The target was the bacterial UPF0301 protein CL928_12710.

Target sequence: MGYSGLLIASPQMVDVFFAKTVILLCDYNEDGALGIVVNRTTELHPDEVLEQMDVSDGGGIRSPVLWGGPVQPGAVFLTYSRAPEGMPSAAEGEDSEPVFDLGPRLQVSPSREVIRAVSADHGNPGAFLSLGYAGWGAGQLDEEIQSGSWIFTEVEPAALFGVAADDLYDYCIDKLGVGEHQLWMMPIDE

Starting minibinder sequence: MSREEFYIRVILRIFLELLRPYGIDLNDDGEEEVLRLFKELYDADPEAFTGEALLDIIRSVLRRQ

In silico complex, binder last:
Amino acid sequence: MGYSGLLIASPQMVDVFFAKTVILLCDYNEDGALGIVVNRTTELHPDEVLEQMDVSDGGGIRSPVLWGGPVQPGAVFLTYSRAPEGMPSAAEGEDSEPVFDLGPRLQVSPSREVIRAVSADHGNPGAFLSLGYAGWGAGQLDEEIQSGSWIFTEVEPAALFGVAADDLYDYCIDKLGVGEHQLWMMPIDE
Amino acid sequence: MSREEFYIRVILRIFLELLRPYGIDLNDDGEEEVLRLFKELYDADPEAFTGEALLDIIRSVLRRQ
Repeated sequence: MGYSGLLIASPQMVDVFFAKTVILLCDYNEDGALGIVVNRTTELHPDEVLEQMDVSDGGGIRSPVLWGGPVQPGAVFLTYSRAPEGMPSAAEGEDSEPVFDLGPRLQVSPSREVIRAVSADHGNPGAFLSLGYAGWGAGQLDEEIQSGSWIFTEVEPAALFGVAADDLYDYCIDKLGVGEHQLWMMPIDE
Repeated sequence: MSREEFYIRVILRIFLELLRPYGIDLNDDGEEEVLRLFKELYDADPEAFTGEALLDIIRSVLRRQ
């Protein structure tokens, strides 16, 4: 099973790509990590991305399209809370397309078939598209966490789909108790 | 609009928004020049098509303004 969680940029991080970001880790292991920035919106409507993929817009994906990170800016990922009924798993329908199963109410997939099915599912409680991703080589994310560049925490799927992208960073910081401890800490940010 | 041009425009808009708090703002001619240069980069080497490359291009165009 892949290791998942959220990375929350340390308040002292000033990197233009990653300052005040929240990143959903999709995969994190000895060979590296893959994550999706989940709190930076684009001005694209989902139908623009779906059109570029030749997917009919069924109206089930309604959140603004996000910028997921600087790697492969044309890579499209869907983050969604629930597979539509009757949708085949990756093992049943699209053997070469991964689904990152991050918990009972959280999946991420680049699969056109998954994106089409979720787009047609008007009852889905949460789904959004993102462009690009963040990547780390072997040991790199471990070092960045140890140096205090990222705060690693458990993912809260309800907040991911329910808190507006522009509010998500502050929501995560407040939940960690950093507002109570801001004189303290942030933590050990070198 | 080609798929590549679509994504280049998206990325440019993202980085202009990220740079706005730093007082960095391109005029219409500057935005057009950045788009042209970034598309040339993509056509020459899609692997070089990164956010850092776009930021370097933006800096270059700003110095000429």

Every structure and outcome described here was computed rather than measured.

The first mutant changed binder Glu52 to Asp, in helix 3. The starting design had no reliable position on the target, so the glutamate had no assignable contacts. Predicted association was on par with the parent, which was retained. Shortening the acidic side chain left the binding mode unresolved.

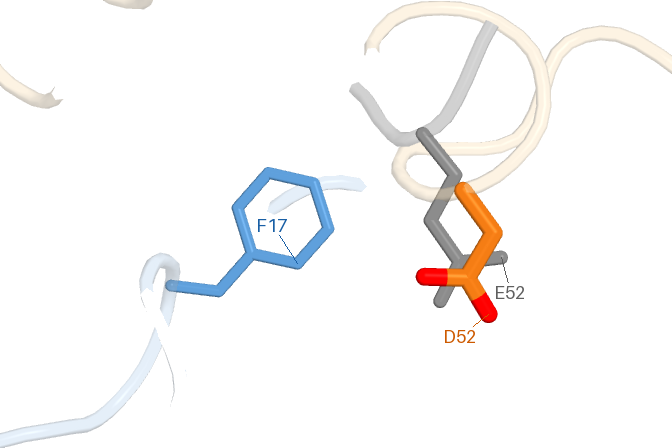
Glu52 to Asp near target Phe17, with the old side chain in gray, the new one in orange and target residues in blue. Dashes in these pictures mark polar contacts in a single prediction; only those that persist from model to model count as bonds in the text.

The next substitution was Tyr7 to Arg, in helix 1, where the tyrosine's partners were also unknown. Modelled engagement was comparable to the parent's, and the substitution was dropped. Exchanging an aromatic ring for a positive charge produced no dependable placement.

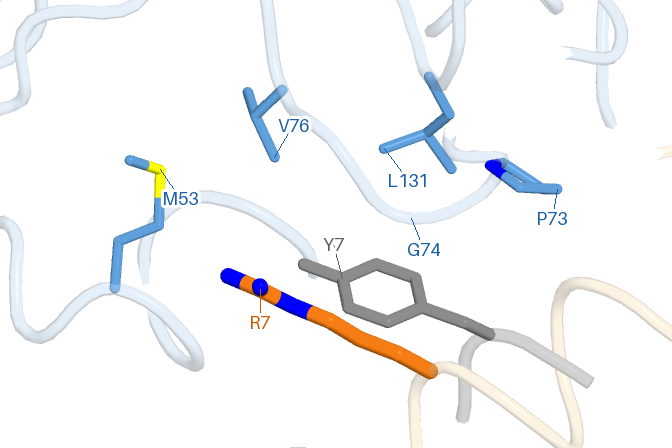
Tyr7 to Arg, with target Met53, Pro73, Gly74, Val76 and Leu131.

Phe49 to Trp enlarged a binder loop residue with no established contacts. Predicted affinity held steady, and the parent stayed. The complex remained too uncertain to show what the larger ring did.

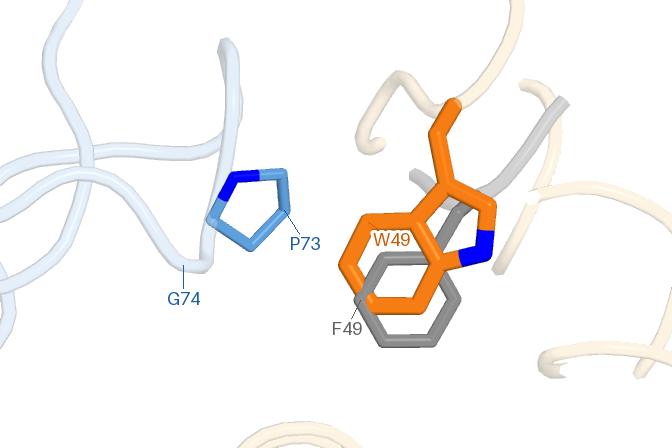
Phe49 to Trp, with target Pro73 and Gly74.

A double mutant combined Val10 to Leu in helix 1 with Glu52 to Ile in helix 3, neither original residue having a known partner. It was predicted to bind more loosely than the parent and was discarded. Without a trustworthy structure, the loss could not be traced to either substitution.

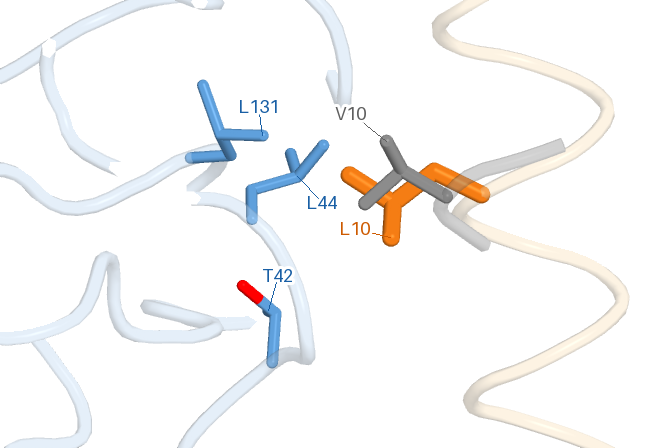
Val10 to Leu, with target Thr42, Leu44 and Leu131.

Glu17 to Gln removed a charge from helix 1, at another position with undefined contacts. This raised predicted binding, and the mutant became the parent. The binder now had a credible placement, with its Gln17 hydrogen bonded to the backbone of target Thr41. An amide can donate a hydrogen bond where a carboxylate cannot, and neutrality may also have eased repulsion from target Glu43.

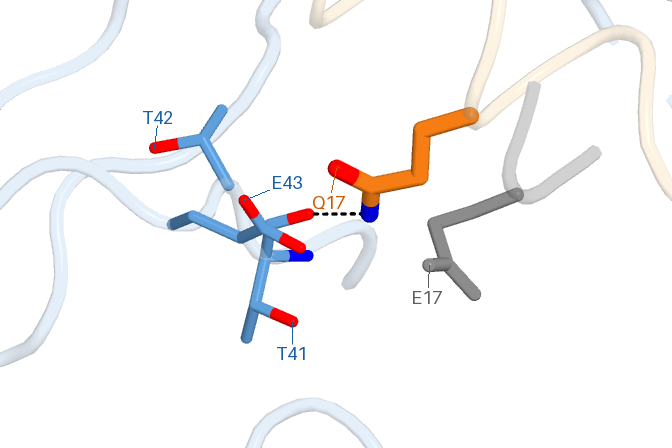
Glu17 to Gln, with target Thr41, Thr42 and Glu43.

Tyr7 to Met replaced a helix 1 ring that only grazed target Gln52 and Gly74. Computed association was favored over the parent, and Met7 was carried forward. The methionine packed against target Leu131, suggesting that a flexible nonpolar chain reached a hydrophobic surface that the rigid ring had missed.

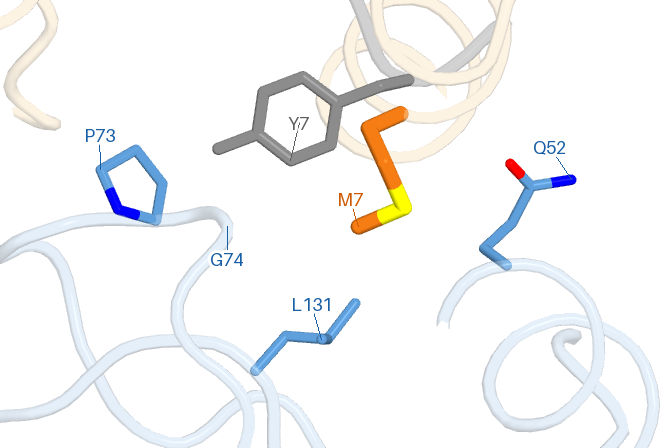
Tyr7 to Met, with target Gln52, Pro73, Gly74 and Leu131.

Ile11 to Met and Phe15 to Val were made together in helix 1, where the isoleucine rested on target Pro73 and the phenylalanine on target Phe17. Predicted engagement was greatly reduced, and both were rejected. The binder could no longer be placed reliably. Losing the contact between aromatic rings was a plausible cause, but altered packing at the proline could also have contributed.

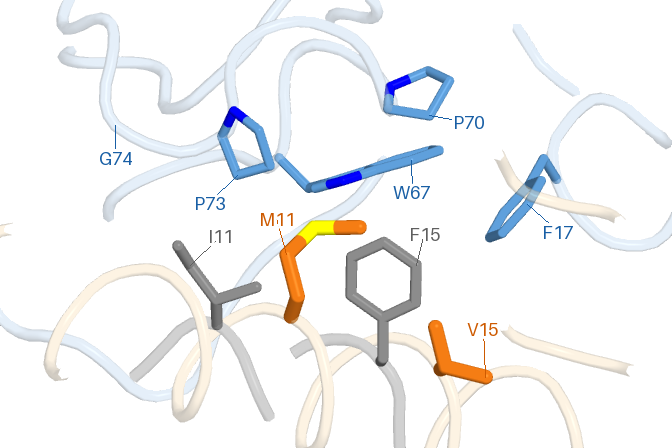
Ile11 to Met and Phe15 to Val, with target Phe17, Trp67, Pro70 and Pro73.

Another mutant paired Gln17 to Thr with Glu52 to Arg. In the parent, the glutamine bonded to the backbone of target Thr41, while the glutamate lightly brushed target Phe17. Predicted affinity fell, so neither was kept. Binder Arg52 formed a salt bridge with target Asp15 and lay against target Phe17, but binder Thr17 made only marginal contact with target Glu43. Threonine was probably too short to preserve the hydrogen bond, a loss that may have outweighed the new charge pair.

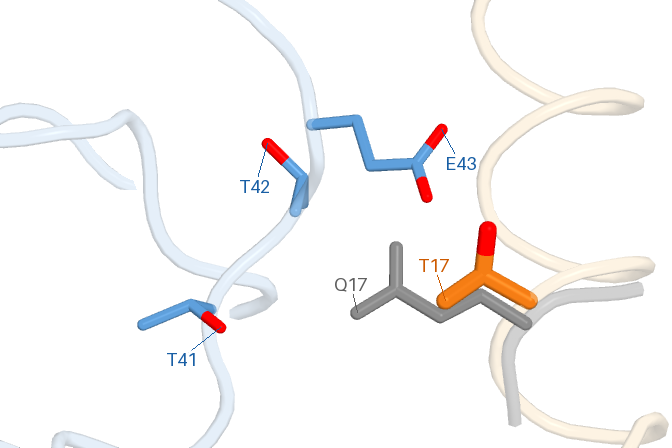
Gln17 to Thr, with target Thr41, Thr42 and Glu43.

Gly51 to Met added a side chain in helix 3, where the binder's backbone was hydrogen bonded to that of target Pro70. The mutant was predicted to be far looser than the parent and was set aside. No dependable binding mode remained. Glycine likely allowed the two backbones to approach more closely than methionine could.

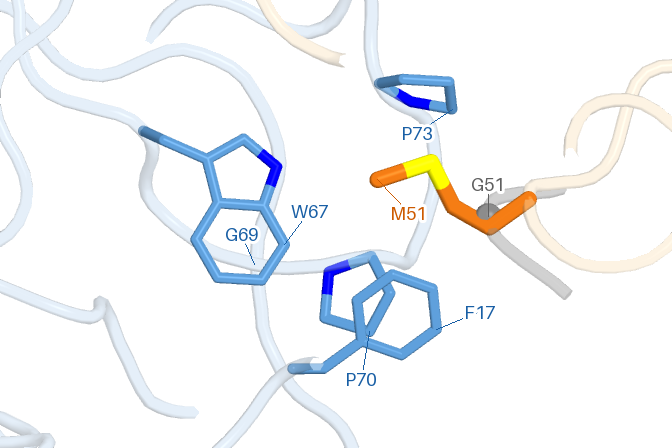
Gly51 to Met, with target Phe17, Trp67, Gly69, Pro70 and Pro73.

Leu54 to Tyr, also in helix 3, enlarged a residue that just reached target Pro73. It lowered predicted binding sharply, and the leucine stayed. The tyrosine packed against target Pro73 and binder Met7 gained contact with target Gly74, while binder Arg3 lost its packing on target Gln52. These changes did not readily explain so large a loss, although the ring may have shifted the binder.

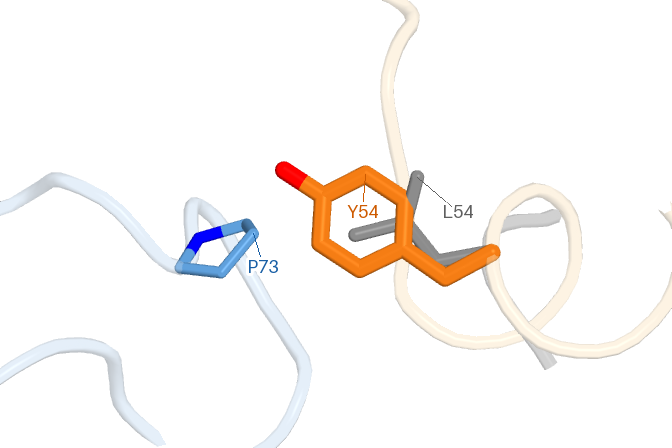
Leu54 to Tyr, with target Pro73.

Val10 to Leu was then made alone, at a helix 1 position lying against target Leu44. Modelled association was favored over the parent, and the substitution was adopted. Leucine kept that contact, while binder Ile14 gained packing on target Leu44 and Leu131, and binder Gln17 on target Thr42. Binder Arg3 and Met7 lost their packing on target Gln52 and Leu131, respectively. The larger side chain seemed to settle the middle of the helix against the target. The earlier double mutant's loss may therefore have reflected its Ile52 or its different parent.

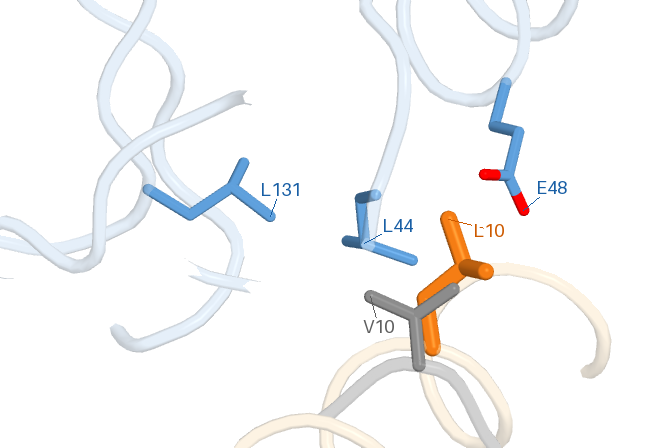
Val10 to Leu, with target Leu44, Glu48 and Leu131.

Arg3 to Lys altered a residue near the start of helix 1 that formed a salt bridge with target Asp54. Predicted engagement was comparable to the parent's, so arginine remained. Lysine made the same bridge, and binder Met7 picked up contact with target Gly74. Either positive side chain apparently served here.

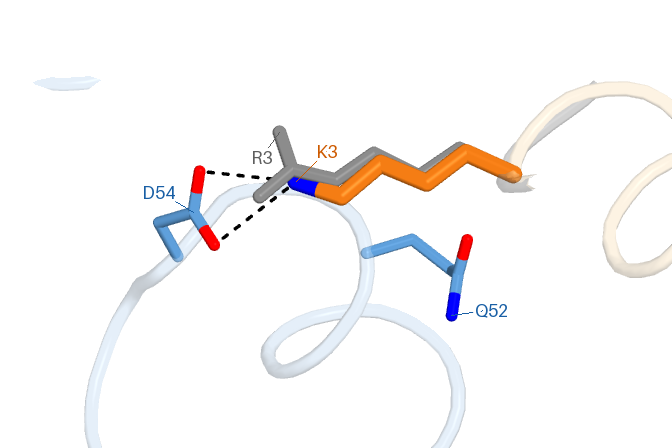
Arg3 to Lys, with target Gln52 and Asp54.

Arg3 to Thr and Arg13 to Lys changed two helix 1 residues that formed salt bridges with target Asp54 and Glu48, respectively. Computed affinity fell, and the parent was retained. Both bridges disappeared: the threonine only skimmed target Gln52, and the lysine lay against target Leu44 instead. Lost charge pairing was the likely cost, although the share of each substitution was unknown.

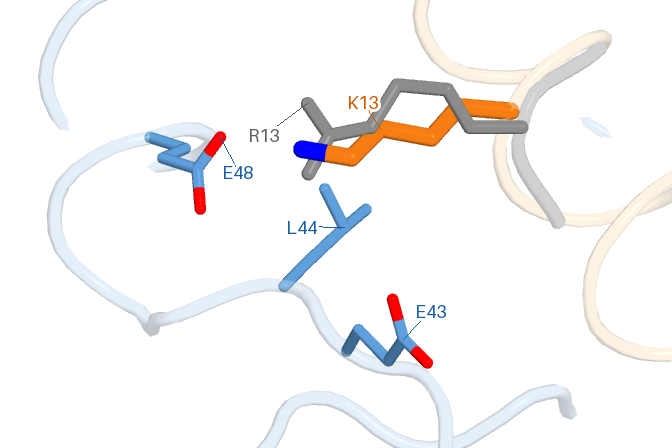
Arg13 to Lys, with target Glu43, Leu44 and Glu48.

Gln17 to Lys replaced a side chain that by now bonded to the backbone of target Thr41 and Glu43 and packed against target Thr42 and Glu43. The mutant was expected to bind far more loosely than the parent and was discarded. Its position on the target became uncertain. Lysine probably could not reproduce the amide's hydrogen bonding geometry, even with a target acid nearby.

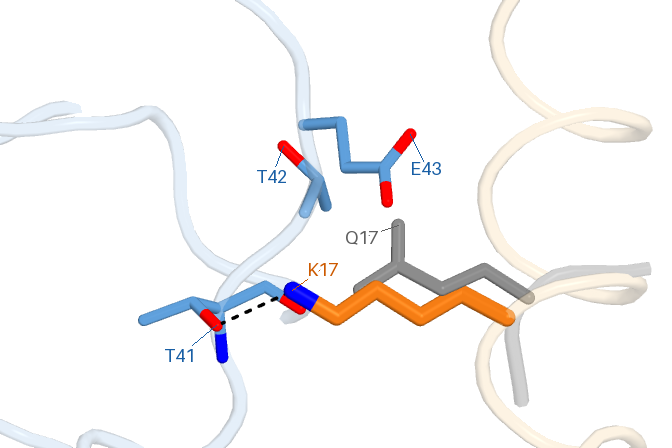
Gln17 to Lys, with target Thr41, Thr42 and Glu43.

Phe6 to Val in helix 1 was combined with Thr50 to Asp in the loop before helix 3. The phenylalanine packed against target Gln52, and the threonine sat at the fringe of target Pro70 and Pro73. Together the substitutions greatly raised predicted binding, and both were carried forward. Each new residue made the same contacts as its predecessor, so the contacts did not explain the gain, and neither substitution could be credited alone.

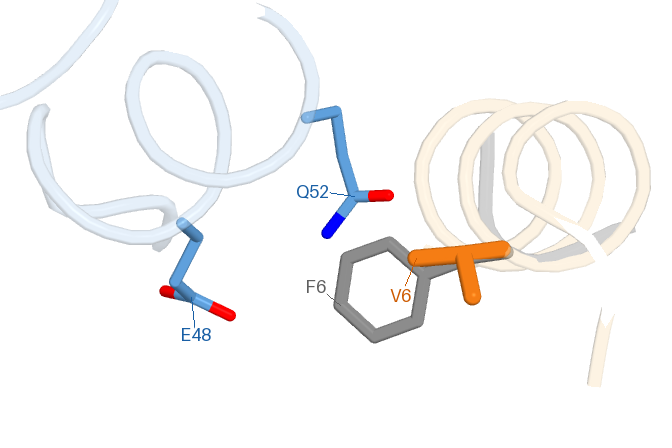
Phe6 to Val, with target Glu48 and Gln52.

Leu18 to Trp enlarged a helix 1 residue that rested on target Trp67. Predicted association was disfavored relative to the parent, which was kept. The new ring lay against target Val16 and Phe17, while binder Tyr22 and Phe15 lost their respective contacts with those residues. It probably displaced its own neighbors, a cost apparently not repaid by separating binder Glu52 from the like charge of target Asp15.

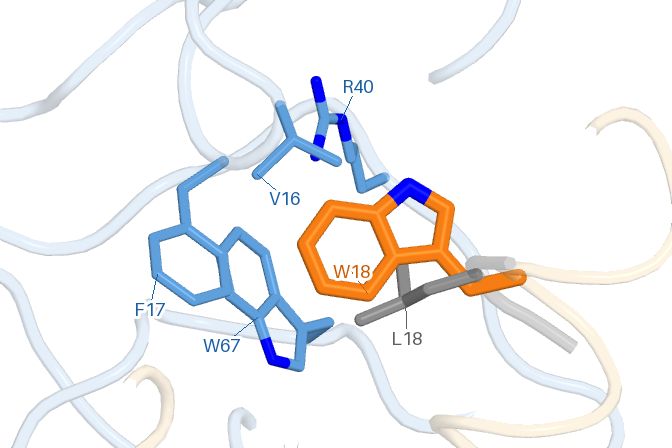
Leu18 to Trp, with target Val16, Phe17, Arg40 and Trp67.

The best design overall carried Phe6 to Val, Tyr7 to Met, Val10 to Leu, Glu17 to Gln and Thr50 to Asp. It had a confidently modelled interface and was predicted to bind far better than the starting design.

Final sequence: MSREEVMIRLILRIFLQLLRPYGIDLNDDGEEEVLRLFKELYDADPEAFDGEALLDIIRSVLRRQ

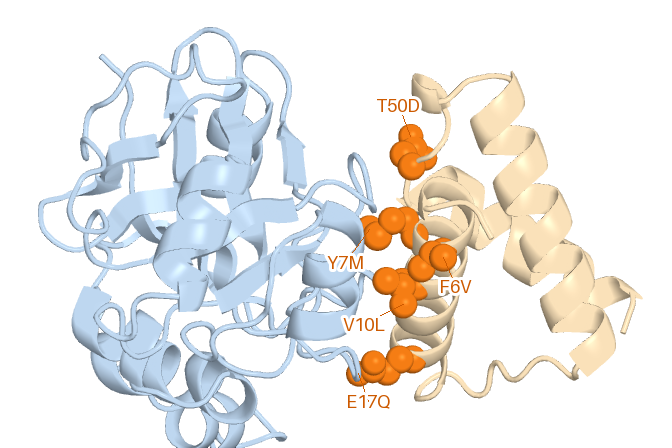
The final complex, with the target in pale blue, the binder in pale orange and the side chains that differ from the start as orange spheres.

Against this target, the predictions favored a nonpolar face on binder helix 1, with Leu10 and Ile14 on target Leu44, Ile11 on target Pro73, Phe15 on target Phe17 and Leu18 on target Trp67. Methionine was preferred to tyrosine at binder position 7, and Val6 and Asp50 were favored as a pair. The preferred polar contacts were a glutamine at binder position 17, bonding to the target backbone around Glu43, a positive side chain at position 3 for target Asp54, and probably arginine at position 13 for target Glu48. In helix 3, Gly51 supplied a backbone hydrogen bond to target Pro70.

The predictions disfavored extra bulk at binder positions 18, 51 and 54, and either glutamate or lysine at position 17. They also argued against the paired replacements of binder Ile11 and Phe15, and of Arg3 and Arg13. A new contact was no guarantee of better predicted binding when an existing one was lost in exchange.